Student: The target is a bacterial HTH hxlR-type domain-containing protein: MKTDTSCLAANVLSKNCPSRMQLMHLTNRWGVLVMFCLRRGTHRFSELRRRIDGISEKMLTQTLRDLENDGFVVRKEFPVIPPHVEYSLSENKGIEVAEKIYDLVHWIEQNSN

The starting minibinder is: SKADDEQRFTDVIIMIGILLNLAQDAEEHPDDEEKYQAALGQGESTLALLQGLVKDAPNARNKEILKILEQFLKDMMEAHKAQ

The predicted pose of the binder on its target:
């Protein structure tokens, strides 16, 4: 599992590096909030929109698309009428990264006073 | 411990992501002093945490990697201040 870690650090921060883009998607305001909601369980689009105060449909759509394309979120569409779509964290990658972000937020809160 | 060190490194990486978003936002709005100060403050907080990790690095290889990240942050902060 060991790689050239000096190369990995440079790759994460390189402009056009996919890892840098994925990191930016995960850590912008909307990405963090989507990952937090989905950490608690599967959500429909309307549930995410309702729980994330201030997010527009356009912003939520783009955020979910980015996170899905990065492999952190899974979109599942059911062939029923009316159409039913669910979003969840991907089994390994999405769940693991959401936990790391959550742990950072909790650490900050515990160390703020 | 090794778990605490891994968490602290993860924390720095996530803080770098936050900084990259703030810096991009400030670049897109160059006259917005609040955005400039937000990116500057995030950079200063991230650098301080990373410098602690450099001091506490458990071996020479980890220290070398952390120093590369430290230099990247210093360079980015200097570029930000020069705008």
């Amino acid at each position: 599992m060991k790689t050239d870690t000096s190369c990995l650090a440079a790759n994460v921060l390189s402009k056009n590096c996919p890892s840098r883009m994925q990191l930016m998607h995960l850590t912008n305001r909307w990405g963090v909030l989507v990952m937090f909601c989905l950490r608690r369980g599967t959500h429909r689009f309307s549930e995410l929109r309702r729980r994330i105060d201030g997010i527009s449909e356009k912003m939520l759509t783009q955020t979910l698309r980015d996170l899905e394309n990065d492999g952190f979120v899974v979109r599942k569409e059911f062939p029923v009428i009316p159409p039913h779509v669910e979003y969840s964290l991907s089994e390994n990658k999405g769940i693991e990264v959401a936990e790391k972000i959550y742990d950072l937020v909790h650490w900050i809160e515990q160390n703020s006073n | 411990s090794k778990a605490d060190d891994e968490q602290r490194f993860t924390d720095v990486i996530i803080m770098i992501g936050i900084l990259l978003n703030l810096a991009q936002d400030a670049e897109e709005h160059p006259d917005d002093e609040e955005k400039y100060q937000a990116a500057l403050g995030q950079g200063e907080s991230t650098l301080a945490l990373l410098q602690g990790l450099v001091k506490d690095a458990p071996n020479a290889r980890n220290k070398e990697i952390l120093k590369i990240l430290e230099q990247f942050l210093k360079d980015m902060m200097e570029a930000h201040k020069a705008q």

Every structure and effect on binding here comes from computation, not experiment.

The first trial is Asn21Leu. Binder Asn21 hydrogen-bonds to target Thr27 and the Met24 backbone, and rests against Met24 and Asn28. Does the mutation make a worse binder?

Tutor: Yes, it is predicted to bind worse, with no reliable placement on the target. Leucine's side chain cannot form those hydrogen bonds, which probably explains the loss.

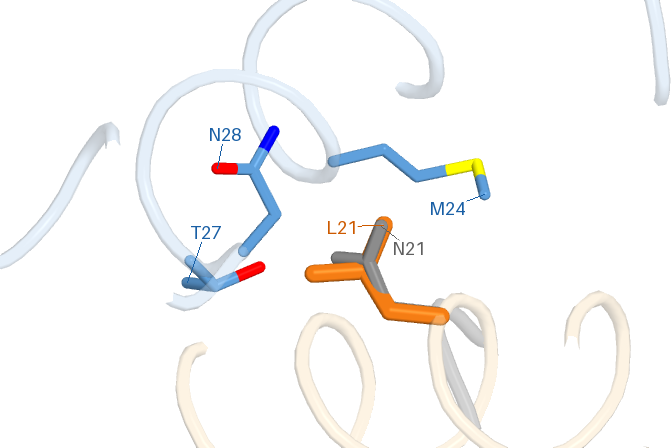
Asn21Leu overlaid on the earlier pose, with the old side chain gray, the new one orange, and target Met24, Thr27 and Asn28 blue. Dashes in these pictures mark polar contacts in a single prediction; a bond that most other predictions lack is treated as absent in the text.

Student: Binder Thr10 contacts target Lys100, while Ile16 and Gln24 graze target Leu13 and Met24, respectively. How does a variant with Thr10Ser, Ile16Met and Gln24Tyr stack up against the running best?

Tutor: Behind it in predicted binding. Its pose is uncertain, and no single mutation can be blamed.

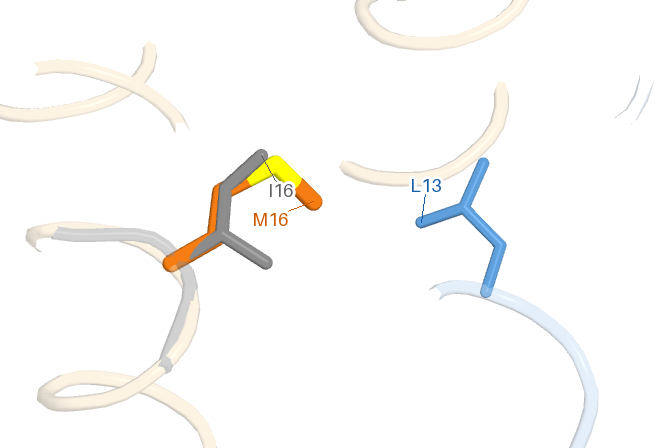
Ile16Met beside target Leu13.

Student: The backbone of binder Gly17 hydrogen-bonds to target Thr27. With Gly17Leu, do we lose affinity?

Tutor: Yes, predicted affinity falls, and no convincing complex emerges. Glycine likely lets the first helix approach closely, leaving no room for leucine.

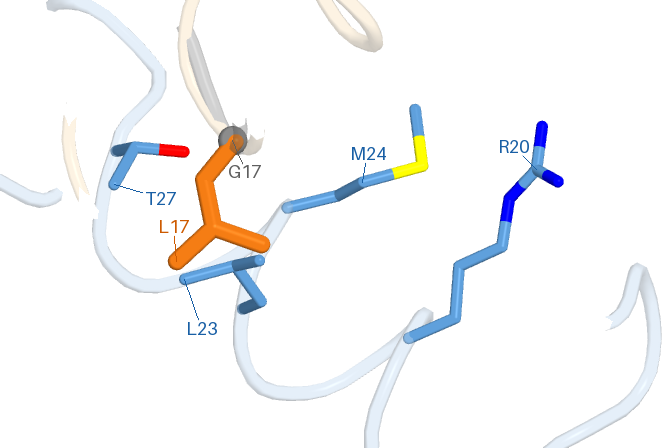
Gly17Leu overlaid on the earlier pose, with target Arg20, Leu23, Met24 and Thr27.

Student: Binder Ile13 lies against target Leu23, and Gly17 and Ile18 meet target Thr27. Would Ile13Glu, Gly17Ser and Ile18Lys together be a step backward?

Tutor: Yes, modelled binding worsens, without a dependable pose. Charges replacing hydrophobic contacts could be responsible, as could crowding at position 17.

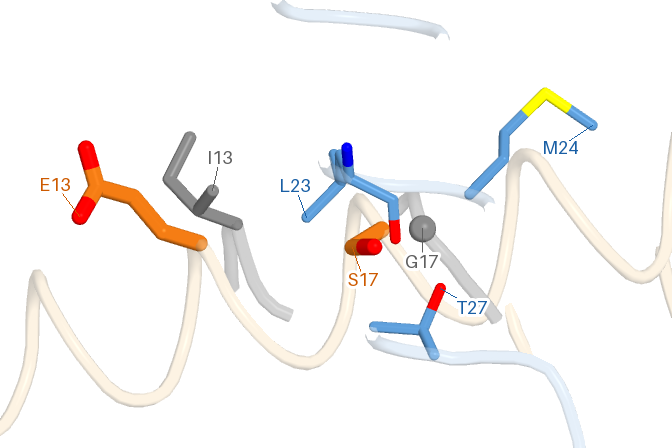
Ile13Glu and Gly17Ser overlaid on the earlier pose, with target Leu23, Met24 and Thr27.

Student: In the binder's third helix, Phe72 leans on target Leu13. Is binding worse after Phe72Leu?

Tutor: No, it is predicted to be about the same. The leucine meets target Ala10 instead, so the aromatic ring seems dispensable.

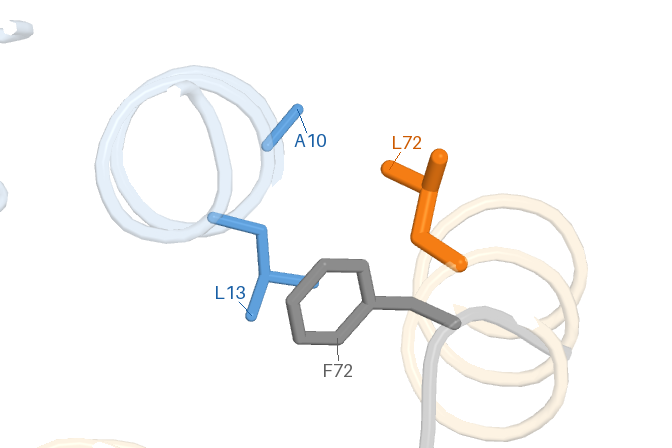
Phe72Leu with target Ala10 and Leu13.

Student: Back at binder Asn21, which hydrogen-bonds to target Met24 and Thr27, how does Asn21Ser compare with the running best?

Tutor: It falls behind in the predictions and cannot be placed reliably. Serine is polar, but probably too short to bridge both partners.

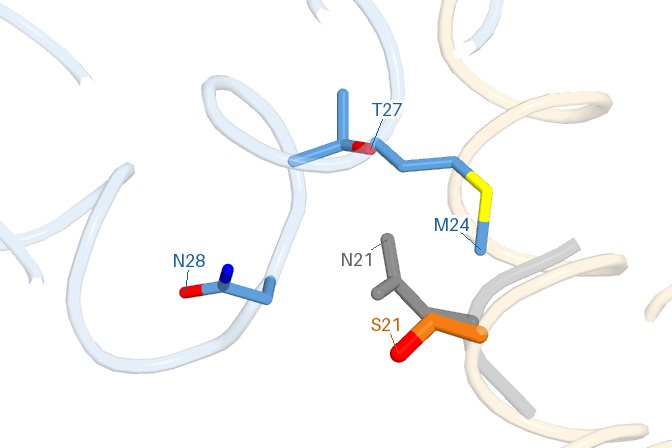
Asn21Ser overlaid on the earlier pose, with target Met24, Thr27 and Asn28.

Student: Binder Gln24 only brushes target Met24. Does Gln24Glu cost affinity?

Tutor: No, predicted affinity is kept. Glutamate settles against target Met24, and its similar shape may make it an easy substitute.

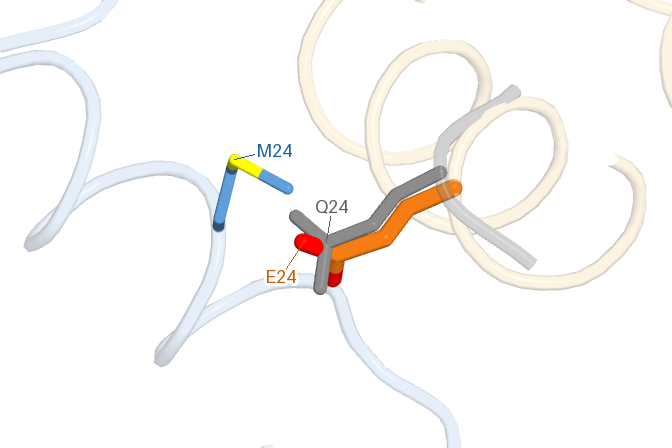
Gln24Glu beside target Met24.

Student: Would Gln24Leu, at that same light contact, be a step backward?

Tutor: Yes, computed binding worsens and the pose becomes doubtful. Leucine might seem a natural partner for methionine, and the contacts don't explain the loss.

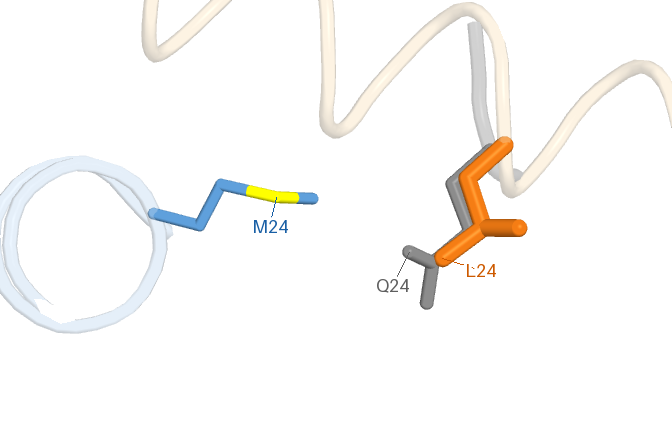
Gln24Leu overlaid on the earlier pose, beside target Met24.

Student: Binder Asp11 sits against target Leu104. Is the binder worse after Asp11Gln?

Tutor: No, it is expected to bind about the same. Glutamine keeps that contact, suggesting the negative charge is unnecessary. The starting design remains the running best.

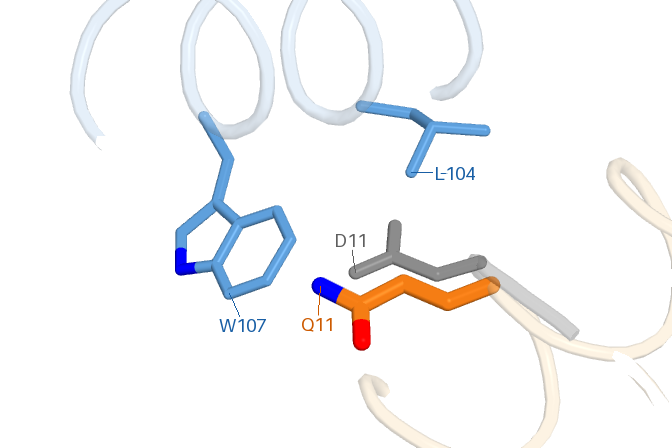
Asp11Gln with target Leu104 and Trp107.

Student: Binder Ile18 touches target Thr27, Ile65 touches target Thr5 and Ser6, and Leu69 touches target Ala9 and Leu13. Where does a trial of Ile18Asn, Ile65Ser and Leu69Ile stand?

Tutor: Behind the running best on predicted binding, with no trustworthy pose. Removing hydrophobic surface from two helices may hurt, but the individual effects are unresolved.

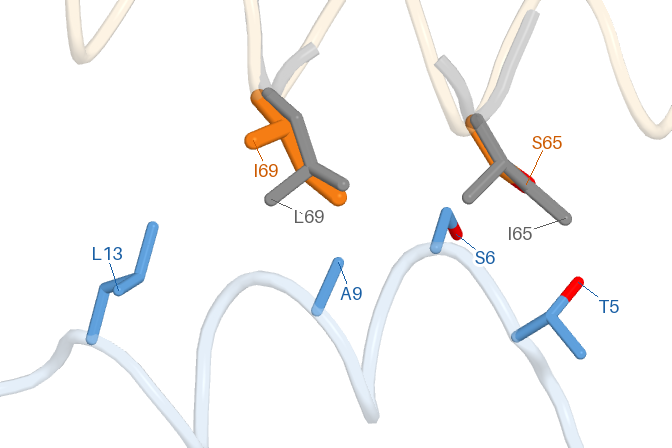
Ile65Ser and Leu69Ile overlaid on the earlier pose, with target Thr5, Ser6, Ala9 and Leu13.

Student: Binder Gln7 just reaches target Asp103. If we make Gln7Lys, do we lose affinity?

Tutor: No, we gain predicted affinity, and this becomes the running best. Lys7 has no persistent target contact, so attraction to Asp103 at a distance is only a possibility.

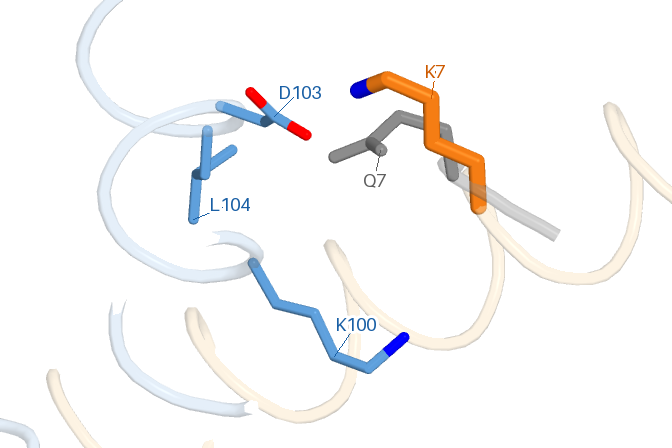
Gln7Lys with target Lys100, Asp103 and Leu104.

Student: Given that binder Lys7 has no fixed partner, would Lys7Arg be a step backward?

Tutor: Yes, modelled binding worsens, so lysine stays. Arginine also lacks a lasting contact. Positive charge alone cannot account for the preference, and the contacts leave it unexplained.

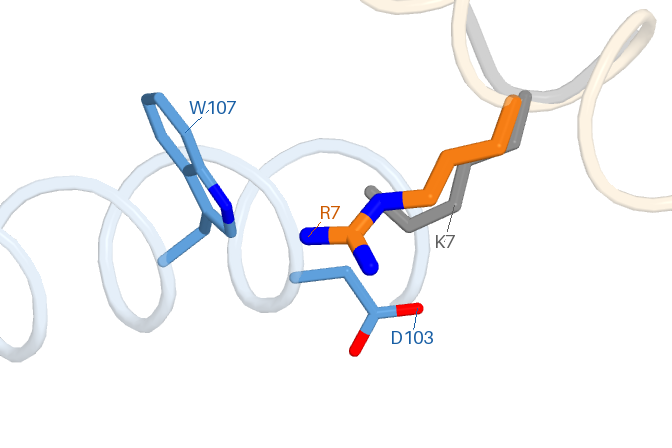
Lys7Arg with target Asp103 and Trp107.

Student: Asn21Tyr replaces the binder's link to target Met24, Thr27 and Asn28. Does it bind worse than the running best?

Tutor: Yes, it is predicted to bind far worse, with no credible pose. The bulky ring probably cannot fit where asparagine makes its hydrogen bonds. Like leucine and serine, tyrosine lacks that compact amide.

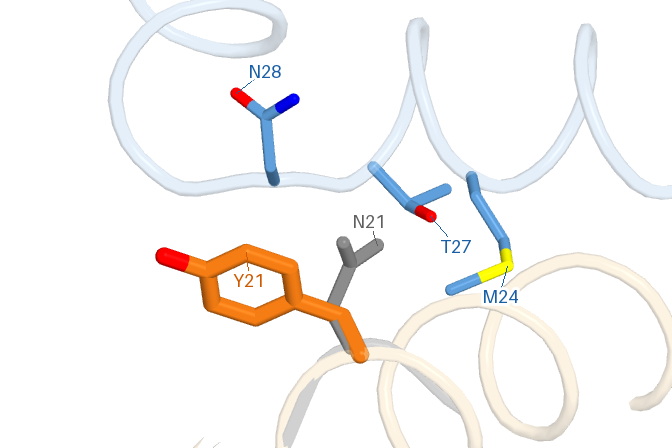
Asn21Tyr overlaid on the earlier pose, with target Met24, Thr27 and Asn28.

Student: Binder Glu6 has no regular target partner, Phe9 contacts target Thr5 and Leu8, and Phe72 contacts target Leu13. How do Glu6Ser, Phe9Tyr and Phe72Thr together stack up?

Tutor: Roughly level in predicted binding, so they are not kept. Ser6 stays free, Tyr9 skims target Leu8 and Ala9, and Thr72 retains target Leu13. The binder shifts, bringing its Met76 onto Leu13 and taking its Ile18 off target Thr27. Gains and losses may cancel.

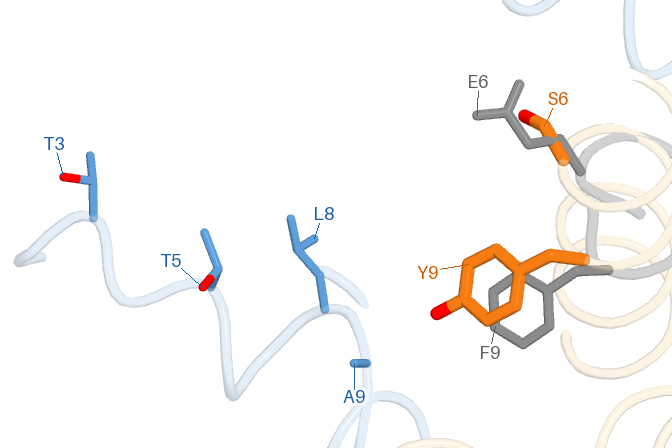
Phe9Tyr and Glu6Ser with target Thr3, Thr5, Leu8 and Ala9.

Student: Binder Leu20 nestles against target Arg20 and Met24. Do we lose affinity with Leu20Ala?

Tutor: Yes, predicted affinity falls sharply, and the placement is uncertain. Alanine is probably too small to cover the methionine and the nonpolar stretch of the arginine.

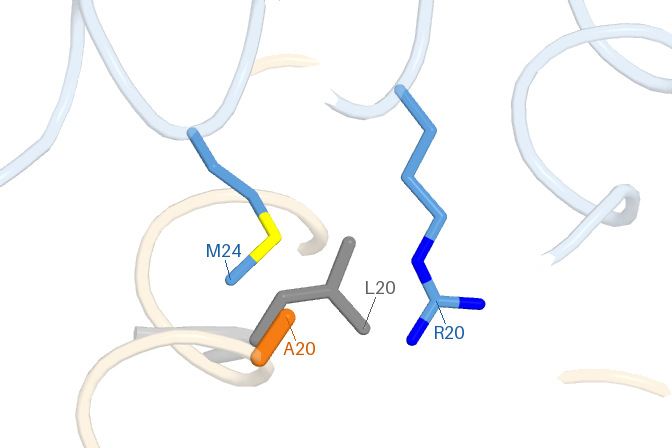
Leu20Ala overlaid on the earlier pose, with target Arg20 and Met24.

Student: In the running best, Phe9 meets target Thr5 and Leu8, Ile16 has no stable target contact, and Gln24 rests on target Met24. Would Phe9Asn, Ile16Val and Gln24Trp be a step backward?

Tutor: No, the prediction is more like standing still, and the running best is unchanged. In a shifted pose, Asn9 loses contact, Val16 reaches target Leu13, and Trp24 lies on target Met24. A large ring evidently can fit at position 24, at least in this combination.

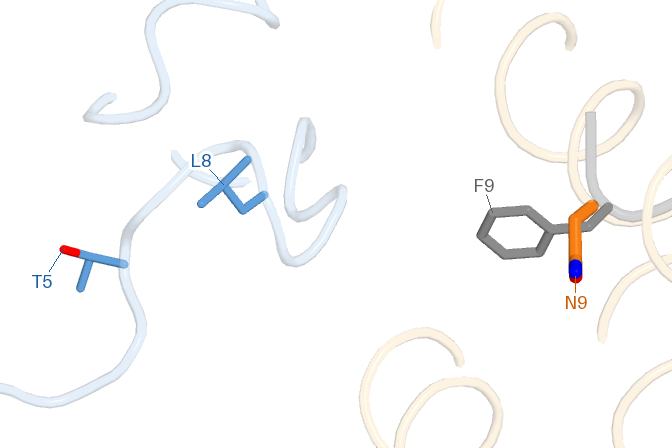
Phe9Asn with target Thr5 and Leu8.

Student: Binder Met15 and Ile68 lightly touch target Leu104 and Leu13, respectively, and Ile18 presses on target Thr27. Is the binder worse after Met15Leu, Ile18Met and Ile68Asn?

Tutor: No, it is predicted to bind better, and all three join Lys7 in the running best. The pose moves: Leu15 sits against target Leu104, Met18 contacts target Thr27 and adds a hydrogen bond from its own backbone, and Asn68 has no consistent partner. A snugger first helix may be the reason, though no one mutation can take the credit.

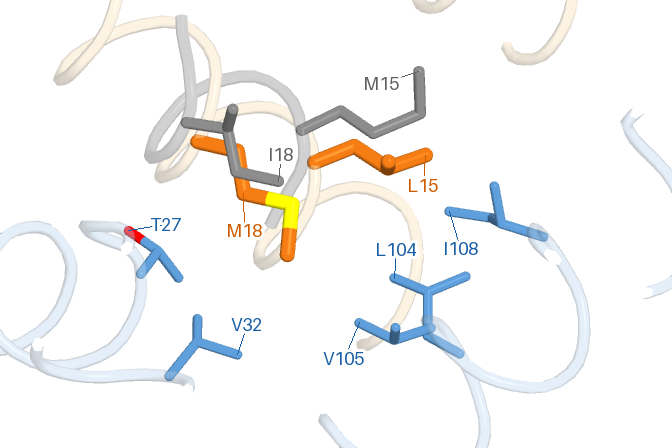
Ile18Met and Met15Leu with target Thr27, Val32, Leu104, Val105 and Ile108.

Student: Binder Ile65 now makes no sustained contact with the target. How does Ile65Leu stack up against the running best?

Tutor: Far ahead of it in predicted binding, so it is kept. Leu65 reaches target Ala10, and as the binder repositions, its Phe9, Leu20 and Glu64 gain contacts with target Ala9, Leu13 and Ala10, respectively. Leucine's different branching may help both helices settle around this stretch of the target.

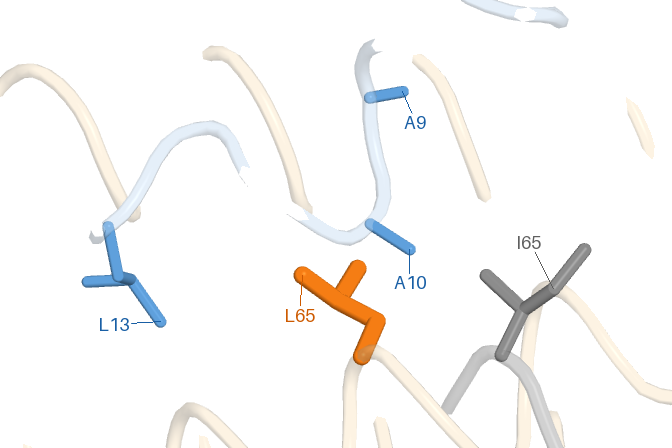
Ile65Leu with target Ala9, Ala10 and Leu13, the old binder overlaid on the new pose.

Student: Which design is best overall?

Tutor: The one carrying Gln7Lys, Met15Leu, Ile18Met, Ile65Leu and Ile68Asn, which is predicted to bind far better than the start, with a confidently modelled interface: SKADDEKRFTDVIILIGMLLNLAQDAEEHPDDEEKYQAALGQGESTLALLQGLVKDAPNARNKELLKNLEQFLKDMMEAHKAQ

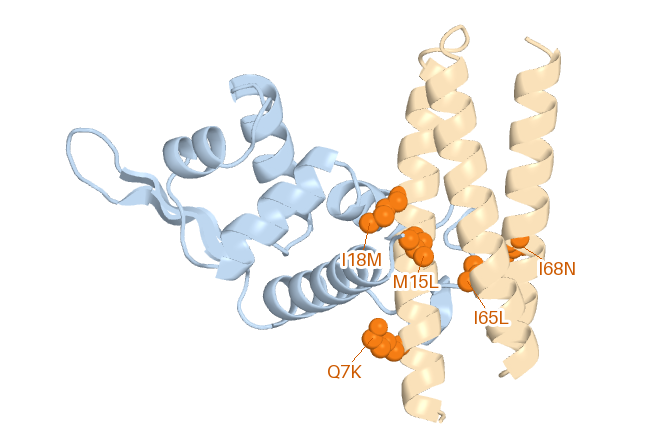
The final complex, with the target pale blue, the binder pale orange, and side chains that differ from the start as orange spheres.

Student: What does this target want from a binder?

Tutor: The predictions favor a first helix lying close against target Met24 and Thr27. The clearest preferences on the binder are tiny Gly17, hydrophobic Leu20 and hydrogen-bonding Asn21. Nonpolar side chains extend that face, though their separate contributions are untested: Ile13 on target Ala9 and Leu23, Ile14 on target Lys100, Ile101 and Leu104, Leu15 on target Leu104, and Met18 on target Thr27.

The third helix covers the target loop holding Ala10 and Leu13. Leucine is strongly favored over isoleucine at binder position 65. Binder Leu69 and Phe72 rest on Leu13, and in the final pose binder Asn68 hydrogen-bonds to the Ala10 backbone.

Binder positions 11, 24 and 72 tolerate some change, and position 7 does best with lysine among the residues tried. The predictions argue against adding bulk at 17, shrinking the leucine at 20, replacing the asparagine at 21, or putting leucine at 24.